Workshop Notes: Antibody Mutations Against CowN

Target, the N(2)-fixation sustaining protein CowN from Campylobacterales: MSSIFINKGVEMMESEKSGGMDRYVTFERIDCFKNAHEVVSNALRVLEANPEMKNPFWEKFCSKIPDSFYSYTPQEDLLYLVCANVFYLEELFDEAEDEEGQAIMSRCEFECC
Starting antibody Fv, each chain numbered sequentially, with H: for heavy and L: for light: VH: QVQLVQSGAEVRKPGASVKVSCKASGDTSSKDLMSWVRQAPGQGLEWMGSISEDSGRIAYAQKFQGRVTITADESTSTAYMELSSLRSEDTAIYYCARLKYALAAYDSWGKGTLVTVSS VL: DIQMTQSPSTLSASIGDRVTITCRASEGIFKKLAWYQQKPGKAPKLLIYKAKKLNSGAPSRFSGSGSGTDFTLTISSLQPDDFATYYCQQSLSKAFTFGGGTKLEIK

Predicted complex (target, then binder):
């Protein structure tokens, strides 16, 4: 069990203080498919804008992008792809100096991986 | 780009509770992580917990589990940290700090709130 | 939790010296390390993020190096403004642990 983040889902009808170790009481839920989708969208944008960064690794990564990405149909396979490649995705955005990609990759990792 | 303004110093007796506020202003368009970090006199920095500005998801350090409560009020851009069952060793400066996701680091810090717990 | 061990705990140096402070993580953290400077009575100030990247506004005499478990903060030529306490901090584990600090004192 991770001690860093506690999900507040089920108790969101109660006050925000209803439990320190309880699930979140917010009315927003973490949408990890959306986060993963944004990561992959930004990775593709960076690769298109920087053709010199394409290599066999990124070709293989792109071939593994699941149908759920293209249809925008939430499934866990997209998040699995992103979380398995955090290091490479972070380096891609760092090399490109892409602040948007850096931010979404970090947020996805912290909240969803 | 974000300014963090904390509430003033507090004095409490052992067994009481204290609630510290942290108001954010400036460029809050990015959705980052608001954290509470404390520093006892002459000692180092100790992470207490964080709240996600995007999801409202909260994480607490194991040491403080059960005694610390972190909340936020979006309408006032204010985060709160409440520490209960205070002991003399809870005497410390309590900082709010914002972790900027793009940097994976705390780039904005409040000035700190001194909490003194004495008999 | 990932333990961060800084050394030395106290370092005496003279203006103009090259200063090196080290930080060791109990397990690999890749490049997910930041360095902070703190002066008495002030909040910490970010110097280095992602092990090597200099924060905006930090003096260029500061540099970071390392990856994995062993990290170094270097001040190339010590200035009067640099006498402070320095902390490393890992951001791989969501527990965000800090090192114990290194107090840099004038010799």
């Amino acid at each position: 069990m991770s001690s860093i983040f506690i999900n507040k889902g089920v108790e969101m009808m109660e006050s925000e203080k209803s439990g320190g170790m309880d699930r979140y009481v917010t009315f927003e839920r973490i949408d990890c498919f959306k986060n993963a989708h944004e990561v992959v969208s930004n990775a593709l944008r960076v690769l298109e804008a920087n053709p010199e960064m394409k290599n066999p690794f990124w070709e293989k990564f792109c071939s593994k992008i699941p149908d759920s990405f293209y249809s925008y149909t939430p499934q866990e396979d997209l998040l699995y792809l992103v979380c398995a490649n955090v290091f490479y995705l972070e380096e891609l955005f760092d090399e490109a100096e892409d602040e948007e990609g850096q931010a979404i990759m970090s947020r996805c990792e912290f909240e969803c991986c | 780009q974000v300014q963090l303004v904390q509430s003033g110093a507090e004095v409490r007796k052992p067994g009481a509770s204290v609630k510290v506020s942290c108001k954010a202003s400036g460029d809050t368009s990015s959705k980052d992580l608001m954290s509470w970090v404390r520093q006892a006199p002459g000692q180092g920095l100790e992470w207490m917990g964080s709240i996600s500005e995007d999801s409202g998801r909260i994480a607490y350090a194991q040491k403080f589990q059960g005694r610390v409560t972190i909340t936020a009020d979006e309408s006032t851009s204010t985060a709160y940290m409440e520490l209960s069952s205070l002991r003399s060793e809870d005497t410390a400066i309590y900082y709010c700090a914002r972790l900027k996701y793009a940097l994976a680091a705390y780039d904005s810090w409040g000035k700190g709130t001194l909490v003194t717990v004495s008999s | 939790d990932i333990q961060m061990t800084q050394s030395p705990s106290t370092l005496s140096a003279s203006i103009g010296d090259r200063v090196t402070i080290t930080c060791r993580a109990s397990e690999g953290i890749f490049k997910k390390l930041a360095w902070y400077q703190q002066k008495p009575g002030k909040a910490p100030k970010l110097l280095i993020y992602k092990a090597k990247k200099l924060n905006s506004g930090a003096p260029s005499r500061f540099s970071g190096s390392g990856s994995g478990t062993d990290f170094t903060l270097t001040i190339s030529s010590l200035q009067p403004d640099d006498f402070a306490t320095y902390y490393c901090q890992q951001s791989l584990s969501k527990a965000f642990t800090f090192g114990g600090g290194t107090k840099l004192e004038i010799k």

The structures and the binding changes described here all come from a structure prediction model and its interface score; nothing is measured in the lab.

1. Q: Is phenylalanine in place of L:Lys94, in the third light-chain loop, a neutral change as far as binding goes?

A: Yes, it is predicted to be neutral, so the parent sequence stays as it is. L:Lys94 lies against target Ile4, Phe5 and Phe110. The new phenylalanine keeps the first two and loses Phe110, while the modelled pose shifts. The lysine has no charged partner here, which may be why an uncharged aromatic side chain can replace it at little cost.

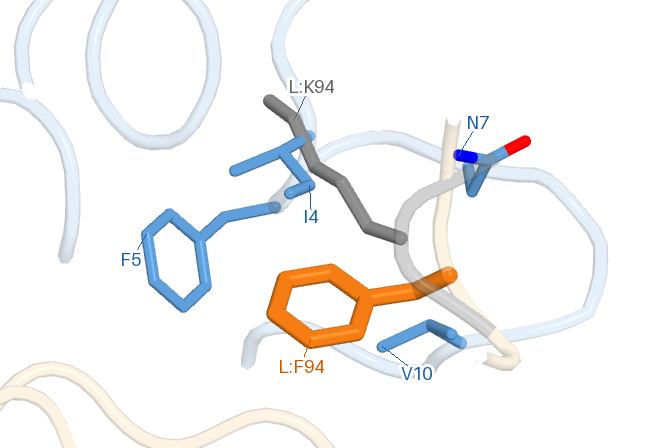
Close-up of phenylalanine in place of L:Lys94, with the old side chain in gray, the new one in orange and target Ile4, Phe5, Asn7 and Val10 in blue; the old binder is laid onto the new pose. Each close-up shows one of several predicted models, with close polar atoms joined by dashes; the text follows the consensus of the predictions, so the two can differ.

2. Q: Which direction does the affinity for the target move with asparagine in place of H:Lys31, in the first heavy-chain loop, together with arginine in place of L:Phe30, in the first light-chain loop?

A: Upward, by prediction, and this variant becomes the parent sequence. H:Lys31 has only a slight contact with target Arg107, a residue of like charge; H:Asn31 hydrogen-bonds to it and also touches target Ala103. L:Phe30 rests on target Phe87. L:Arg30 keeps that contact and adds salt bridges to target Glu90 and Glu109. Elsewhere, H:Asp54 gains a salt bridge to target Arg107, and H:Tyr101 loses its hydrogen bond to target Glu111. Better charge matching probably contributes, but the two mutations come together and can't be credited separately.

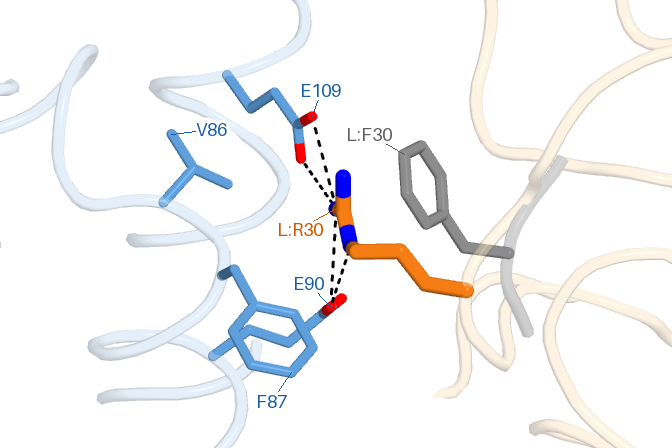
Close-up of arginine in place of L:Phe30, with target Val86, Phe87, Glu90 and Glu109.

3. Q: Does the variant with valine in place of H:Leu33, in the first heavy-chain loop, and asparagine in place of H:Ser52, in the second, enhance binding of the binder to the target?

A: No, it is predicted to reduce binding, and the parent sequence is kept. H:Leu33 touches target Phe110, whereas the shorter valine has no steady target contact. H:Asn52 keeps the serine's hydrogen bond to target Glu111. Around them, H:Ser55 and H:Arg57 lose their hydrogen bonds to Glu111, and H:Asn31 loses its contact with Ala103. The smaller side chain at position 33 may be part of the cause, though the pair can't be separated.

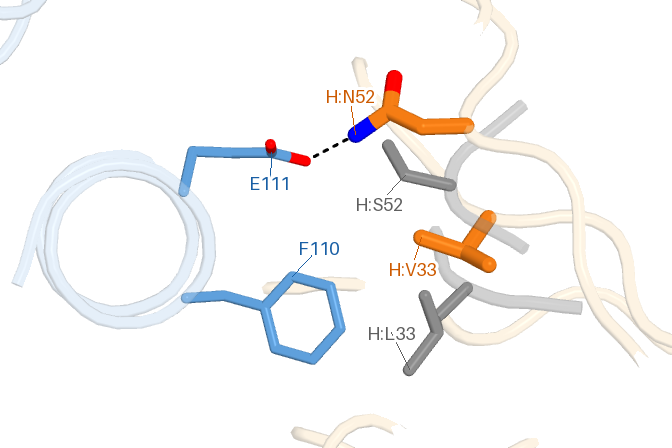
Close-up of asparagine in place of H:Ser52 and valine in place of H:Leu33, with target Phe110 and Glu111.

4. Q: Is lysine in place of H:Arg57, in the second heavy-chain loop, a neutral change as far as binding goes?

A: Yes, neutral, according to the model, and the parent sequence doesn't change. H:Arg57 touches target Ile30 and Glu111 and hydrogen-bonds to the backbone of Glu111. H:Lys57 keeps that hydrogen bond, gives up Ile30, and gains contacts with target Phe5 and Glu28, including a salt bridge to Glu28. Both side chains are long and positively charged, which likely explains the even result.

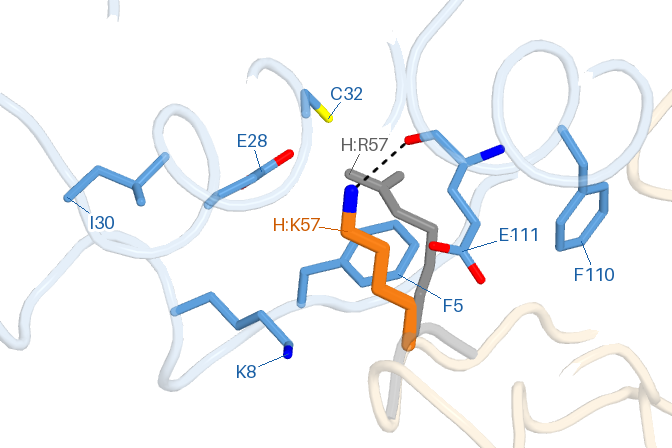
Close-up of lysine in place of H:Arg57, with target Phe5, Lys8, Glu28, Ile30, Cys32, Phe110 and Glu111.

5. Q: Which direction does the affinity for the target move with arginine in place of L:Lys32, in the first light-chain loop?

A: Upward, the model predicts, and this variant is the new parent sequence. L:Lys32 makes salt bridges to target Glu90 and Glu109. L:Arg32 keeps both, hydrogen-bonds to target Ser106 and lies against Glu90 and Phe110. H:Tyr101 regains its hydrogen bond to Glu111, and H:Arg57 gains a salt bridge to target Asp31, while H:Leu33 loses Phe110. Since this mutation is made alone, the gain is its own; arginine's larger charged group plausibly reaches more partners.

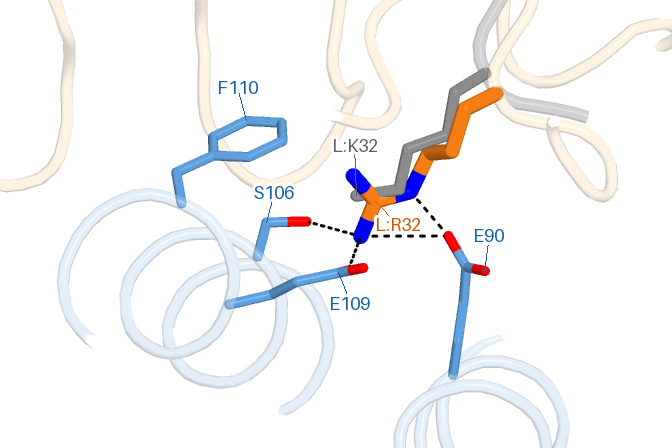
Close-up of arginine in place of L:Lys32, with target Glu90, Ser106, Glu109 and Phe110.

6. Q: Does the variant with serine in place of H:Arg57 and leucine in place of H:Ile58, neighbors in the second heavy-chain loop, enhance binding of the binder to the target?

A: No, binding is predicted to be unaltered, and the parent sequence stands. That is surprising given the contacts. H:Arg57 touches Phe5, bonds to Asn7 and the backbone of Glu111, and pairs with Asp31; H:Ser57 has only a slight contact with Ile30. H:Ile58 shares a backbone-to-backbone hydrogen bond with target Ile6, and H:Leu58 has no steady target contact. The hydrogen bonds from H:Ser52 and H:Tyr101 to Glu111 go too. The pose shifts, but the listed contacts don't explain the even result.

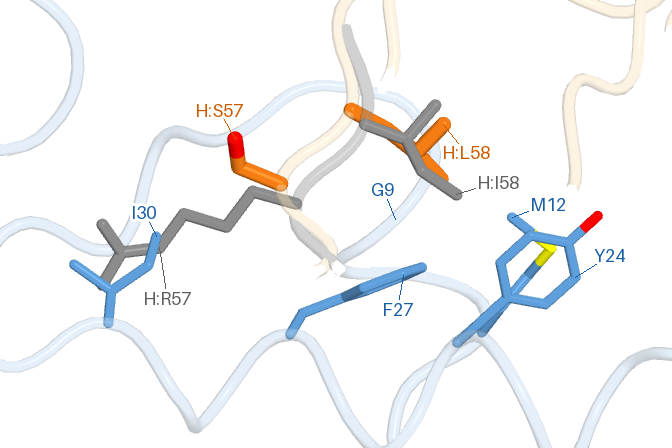
Close-up of serine in place of H:Arg57 and leucine in place of H:Ile58, with target Gly9, Met12, Tyr24, Phe27 and Ile30; the old binder is laid onto the new pose.

7. Q: Is methionine in place of H:Tyr101, in the third heavy-chain loop, a neutral change as far as binding goes?

A: No, it is predicted to be detrimental, and the parent sequence is kept. H:Tyr101 lies against target Ala103, Ser106, Arg107 and Phe110, its backbone hydrogen-bonds to Ser106, and it also hydrogen-bonds to Glu111. H:Met101 keeps all of this except the bond to Glu111. H:Arg57 also loses its salt bridge to Asp31. Methionine fills space but has neither an aromatic ring nor a hydroxyl, which may account for the loss.

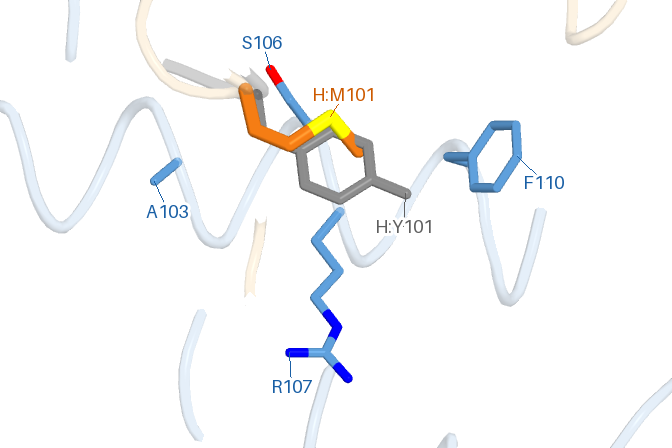
Close-up of methionine in place of H:Tyr101, with target Ala103, Ser106, Arg107 and Phe110; the old binder is laid onto the new pose.

8. Q: Which direction does the affinity for the target move with glutamine in place of H:Asp54 and asparagine in place of H:Arg57, both in the second heavy-chain loop?

A: Nowhere; it is predicted to stay put, and so does the parent sequence. H:Asp54 has a salt bridge to target Arg107, which H:Gln54 replaces with a hydrogen bond. H:Asn57 has only slight contact with Glu28 and Glu111, in place of the arginine's fuller set. The contacts suggest a loss that the prediction doesn't show.

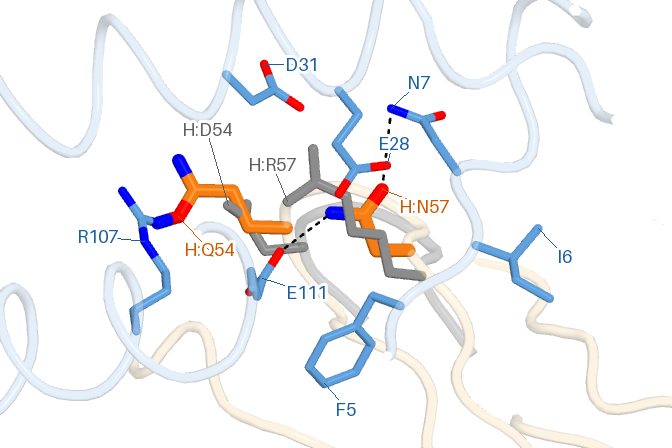
Close-up of asparagine in place of H:Arg57 and glutamine in place of H:Asp54, with target Phe5, Ile6, Asn7, Glu28, Asp31, Arg107 and Glu111.

9. Q: Does the variant with serine in place of H:Ala102, in the third heavy-chain loop, and arginine in place of L:Lys94, in the third light-chain loop, enhance binding of the binder to the target?

A: No, binding is unaltered in the prediction, and the parent sequence remains. H:Ala102 touches target Ala103; H:Ser102 touches Gln102 as well. L:Arg94 keeps the lysine's contact with Ile4 and adds a hydrogen bond to the backbone of target Cys113. H:Arg57 loses its salt bridge to Asp31, which may offset these small gains.

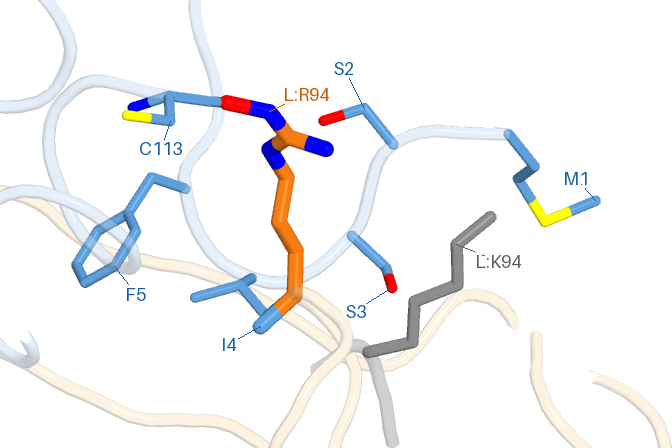
Close-up of arginine in place of L:Lys94, with target Met1, Ser2, Ser3, Ile4, Phe5 and Cys113.

10. Q: Is serine in place of H:Tyr101 a neutral change as far as binding goes?

A: No, it is predicted to be strongly detrimental, and the parent sequence is kept. H:Ser101 still touches Ala103, and its backbone still bonds to Ser106, but the contacts with Arg107 and Phe110 and the hydrogen bond to Glu111 disappear. H:Leu33 and H:Arg57 pick up contacts with Phe110 without rescuing the prediction. Serine is probably too small to fill the tyrosine's place.

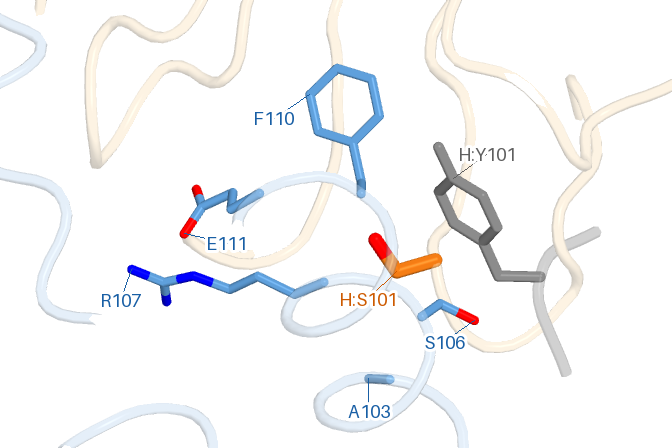
Close-up of serine in place of H:Tyr101, with target Ala103, Ser106, Arg107, Phe110 and Glu111.

11. Q: Which direction does the affinity for the target move with lysine in place of H:Tyr101?

A: Downward, and by a large margin, in the prediction; the parent sequence stays. The model can't place this variant on the target with confidence, so there are no new contacts to compare. Lysine is long but lacks the aromatic ring, and its positive charge would probably sit poorly near target Arg107.

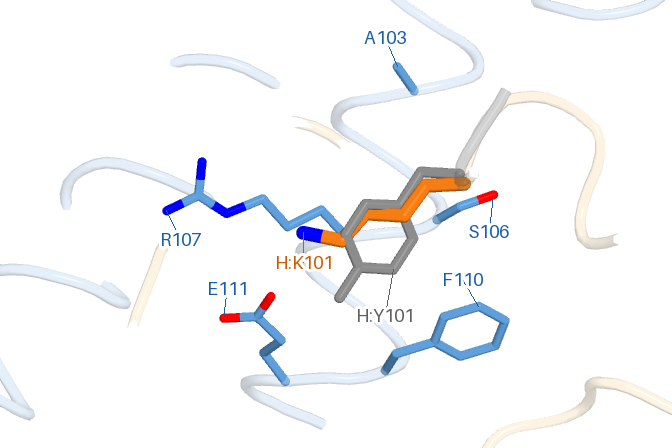
Close-up of lysine in place of H:Tyr101, with target Ala103, Ser106, Arg107, Phe110 and Glu111; the variant is laid onto the earlier design's pose.

12. Q: Does the variant with isoleucine in place of H:Tyr101 enhance binding of the binder to the target?

A: No, it is predicted to reduce binding greatly, and the parent sequence holds. Again the model settles on no reliable placement, so the lost contacts can't be traced one by one. Isoleucine is greasy but smaller than tyrosine and not aromatic, so hydrophobic character alone seems not to be enough here.

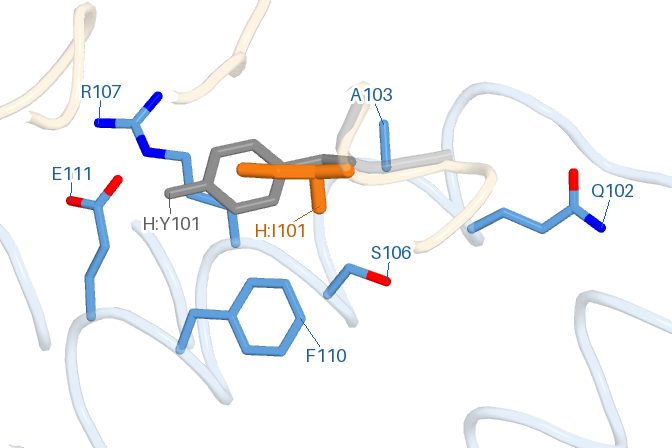
Close-up of isoleucine in place of H:Tyr101, with target Gln102, Ala103, Ser106, Arg107, Phe110 and Glu111; the variant is laid onto the earlier design's pose.

13. Q: Is the pair of valine in place of H:Ser52 and methionine in place of H:Ile58, both in the second heavy-chain loop, a neutral change as far as binding goes?

A: No, it is predicted to be detrimental, and the parent sequence is kept. H:Ser52 hydrogen-bonds to Glu111; H:Val52, whose side chain is nonpolar, makes only slight contact with Arg107 and Glu111. H:Met58 touches target Lys8 but loses the backbone pairing with Ile6. H:Ser55 also drops its hydrogen bond to Glu111. Lost polar contacts probably matter, though the share of each mutation is unknown.

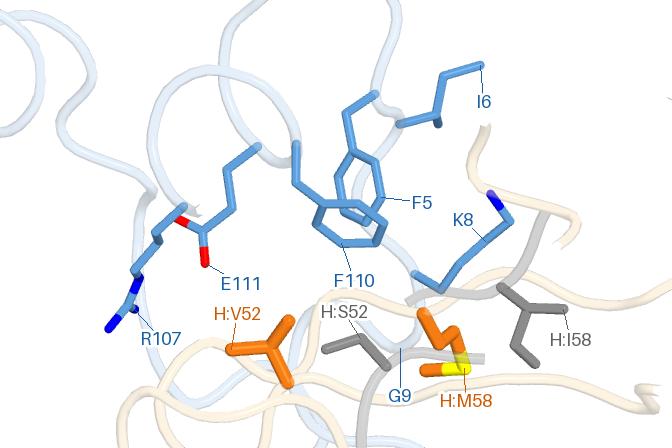
Close-up of methionine in place of H:Ile58 and valine in place of H:Ser52, with target Phe5, Ile6, Lys8, Gly9, Arg107, Phe110 and Glu111.

14. Q: Which direction does the affinity for the target move with alanine in place of H:Leu99 and asparagine in place of L:Ser91, in the third loops of the two chains?

A: Downward, by prediction, so the parent sequence stays. H:Leu99 touches target Phe110, and the much smaller alanine has no steady target contact. L:Ser91 has only a slight contact with Phe110, which asparagine loses. Farther off, H:Lys100 loses its salt bridge to target Glu99, and H:Tyr101 its hydrogen bond to Glu111. The lost bulk at position 99 is a plausible cause, but the pair isn't separated.

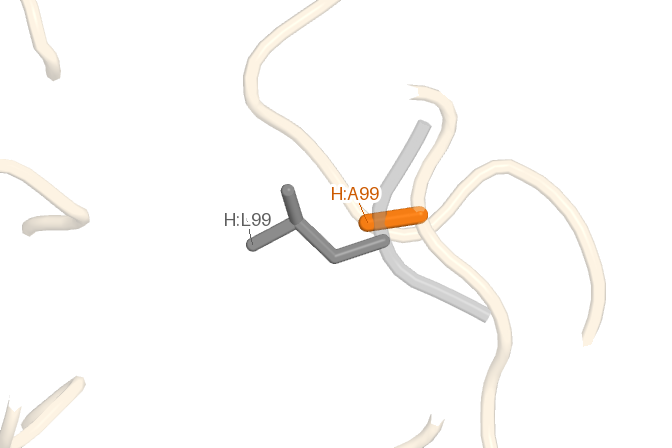
Close-up of alanine in place of H:Leu99, with the old binder laid onto the new pose and no target residue close enough to be drawn.

15. Q: Does the variant with serine in place of H:Asp54, in the second heavy-chain loop, and serine in place of H:Ala102, in the third, enhance binding of the binder to the target?

A: Yes, it is predicted to enhance binding, and it becomes the parent sequence. H:Ser102 keeps the alanine's contact with Ala103 and adds a hydrogen bond to target Glu99, a likely benefit of its polar side chain. H:Ser54 gives up the aspartate's salt bridge to Arg107 and has only slight contact with Arg107 and Glu111, so the contacts don't show how it might help. The two mutations can't be credited separately.

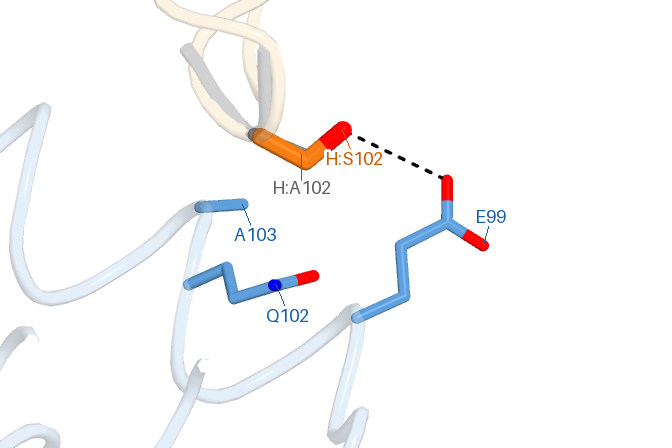
Close-up of serine in place of H:Ala102, with target Glu99, Gln102 and Ala103.

This last variant is the overall best, predicted to bind far better than the starting antibody, with moderate confidence in its modelled interface. It carries H:Asn31, H:Ser54, H:Ser102, L:Arg30 and L:Arg32.

Final sequence: VH: QVQLVQSGAEVRKPGASVKVSCKASGDTSSNDLMSWVRQAPGQGLEWMGSISESSGRIAYAQKFQGRVTITADESTSTAYMELSSLRSEDTAIYYCARLKYSLAAYDSWGKGTLVTVSS VL: DIQMTQSPSTLSASIGDRVTITCRASEGIRKRLAWYQQKPGKAPKLLIYKAKKLNSGAPSRFSGSGSGTDFTLTISSLQPDDFATYYCQQSLSKAFTFGGGTKLEIK

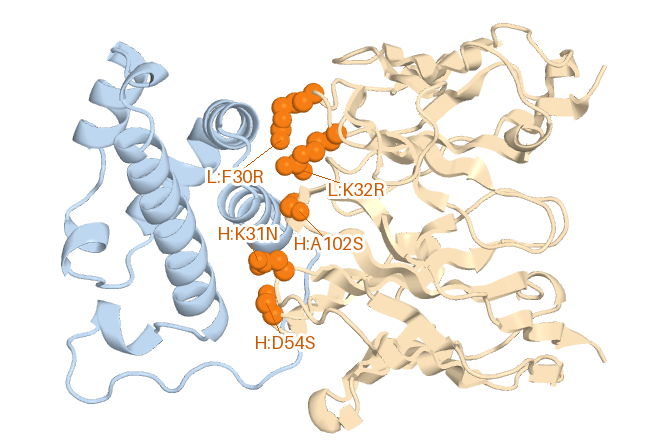
The whole final complex, with the target in pale blue, the binder in pale orange and the side chains that differ from the start as orange spheres.

What does this target want from a binder? The predictions favor a large aromatic side chain with a hydroxyl at H:101, set among target Ala103, Ser106, Arg107, Phe110 and Glu111. Methionine there is worse, and serine, lysine and isoleucine are far worse, so tyrosine is best left alone.

They also favor positive charge facing the target's acidic residues. Arginine at L:32 is the clearest case, tested alone against Glu90 and Glu109. Arginine at L:30 meets the same pair, but its gain is shared with H:Asn31. L:Lys50 and H:Lys100 pair with target Asp94 and Glu99 in the final model; neither is varied, so their worth is untested.

Small polar side chains look suitable at H:52, near Glu111, and at H:102, near Glu99, but only from paired mutations. Keeping leucine at H:33 and H:99 is the cautious choice, since both variants that shrink one of them are predicted to be worse, again in pairs. H:57 and L:94 appear tolerant: their replacements come out even, whether alone or paired.

The things to avoid are losing the aromatic ring at H:101, trimming the bulk near Phe110 and, by general chemistry, placing negative charge against the acidic residues. A contact count is also a poor guide by itself, because several variants lose contacts without any predicted loss of binding.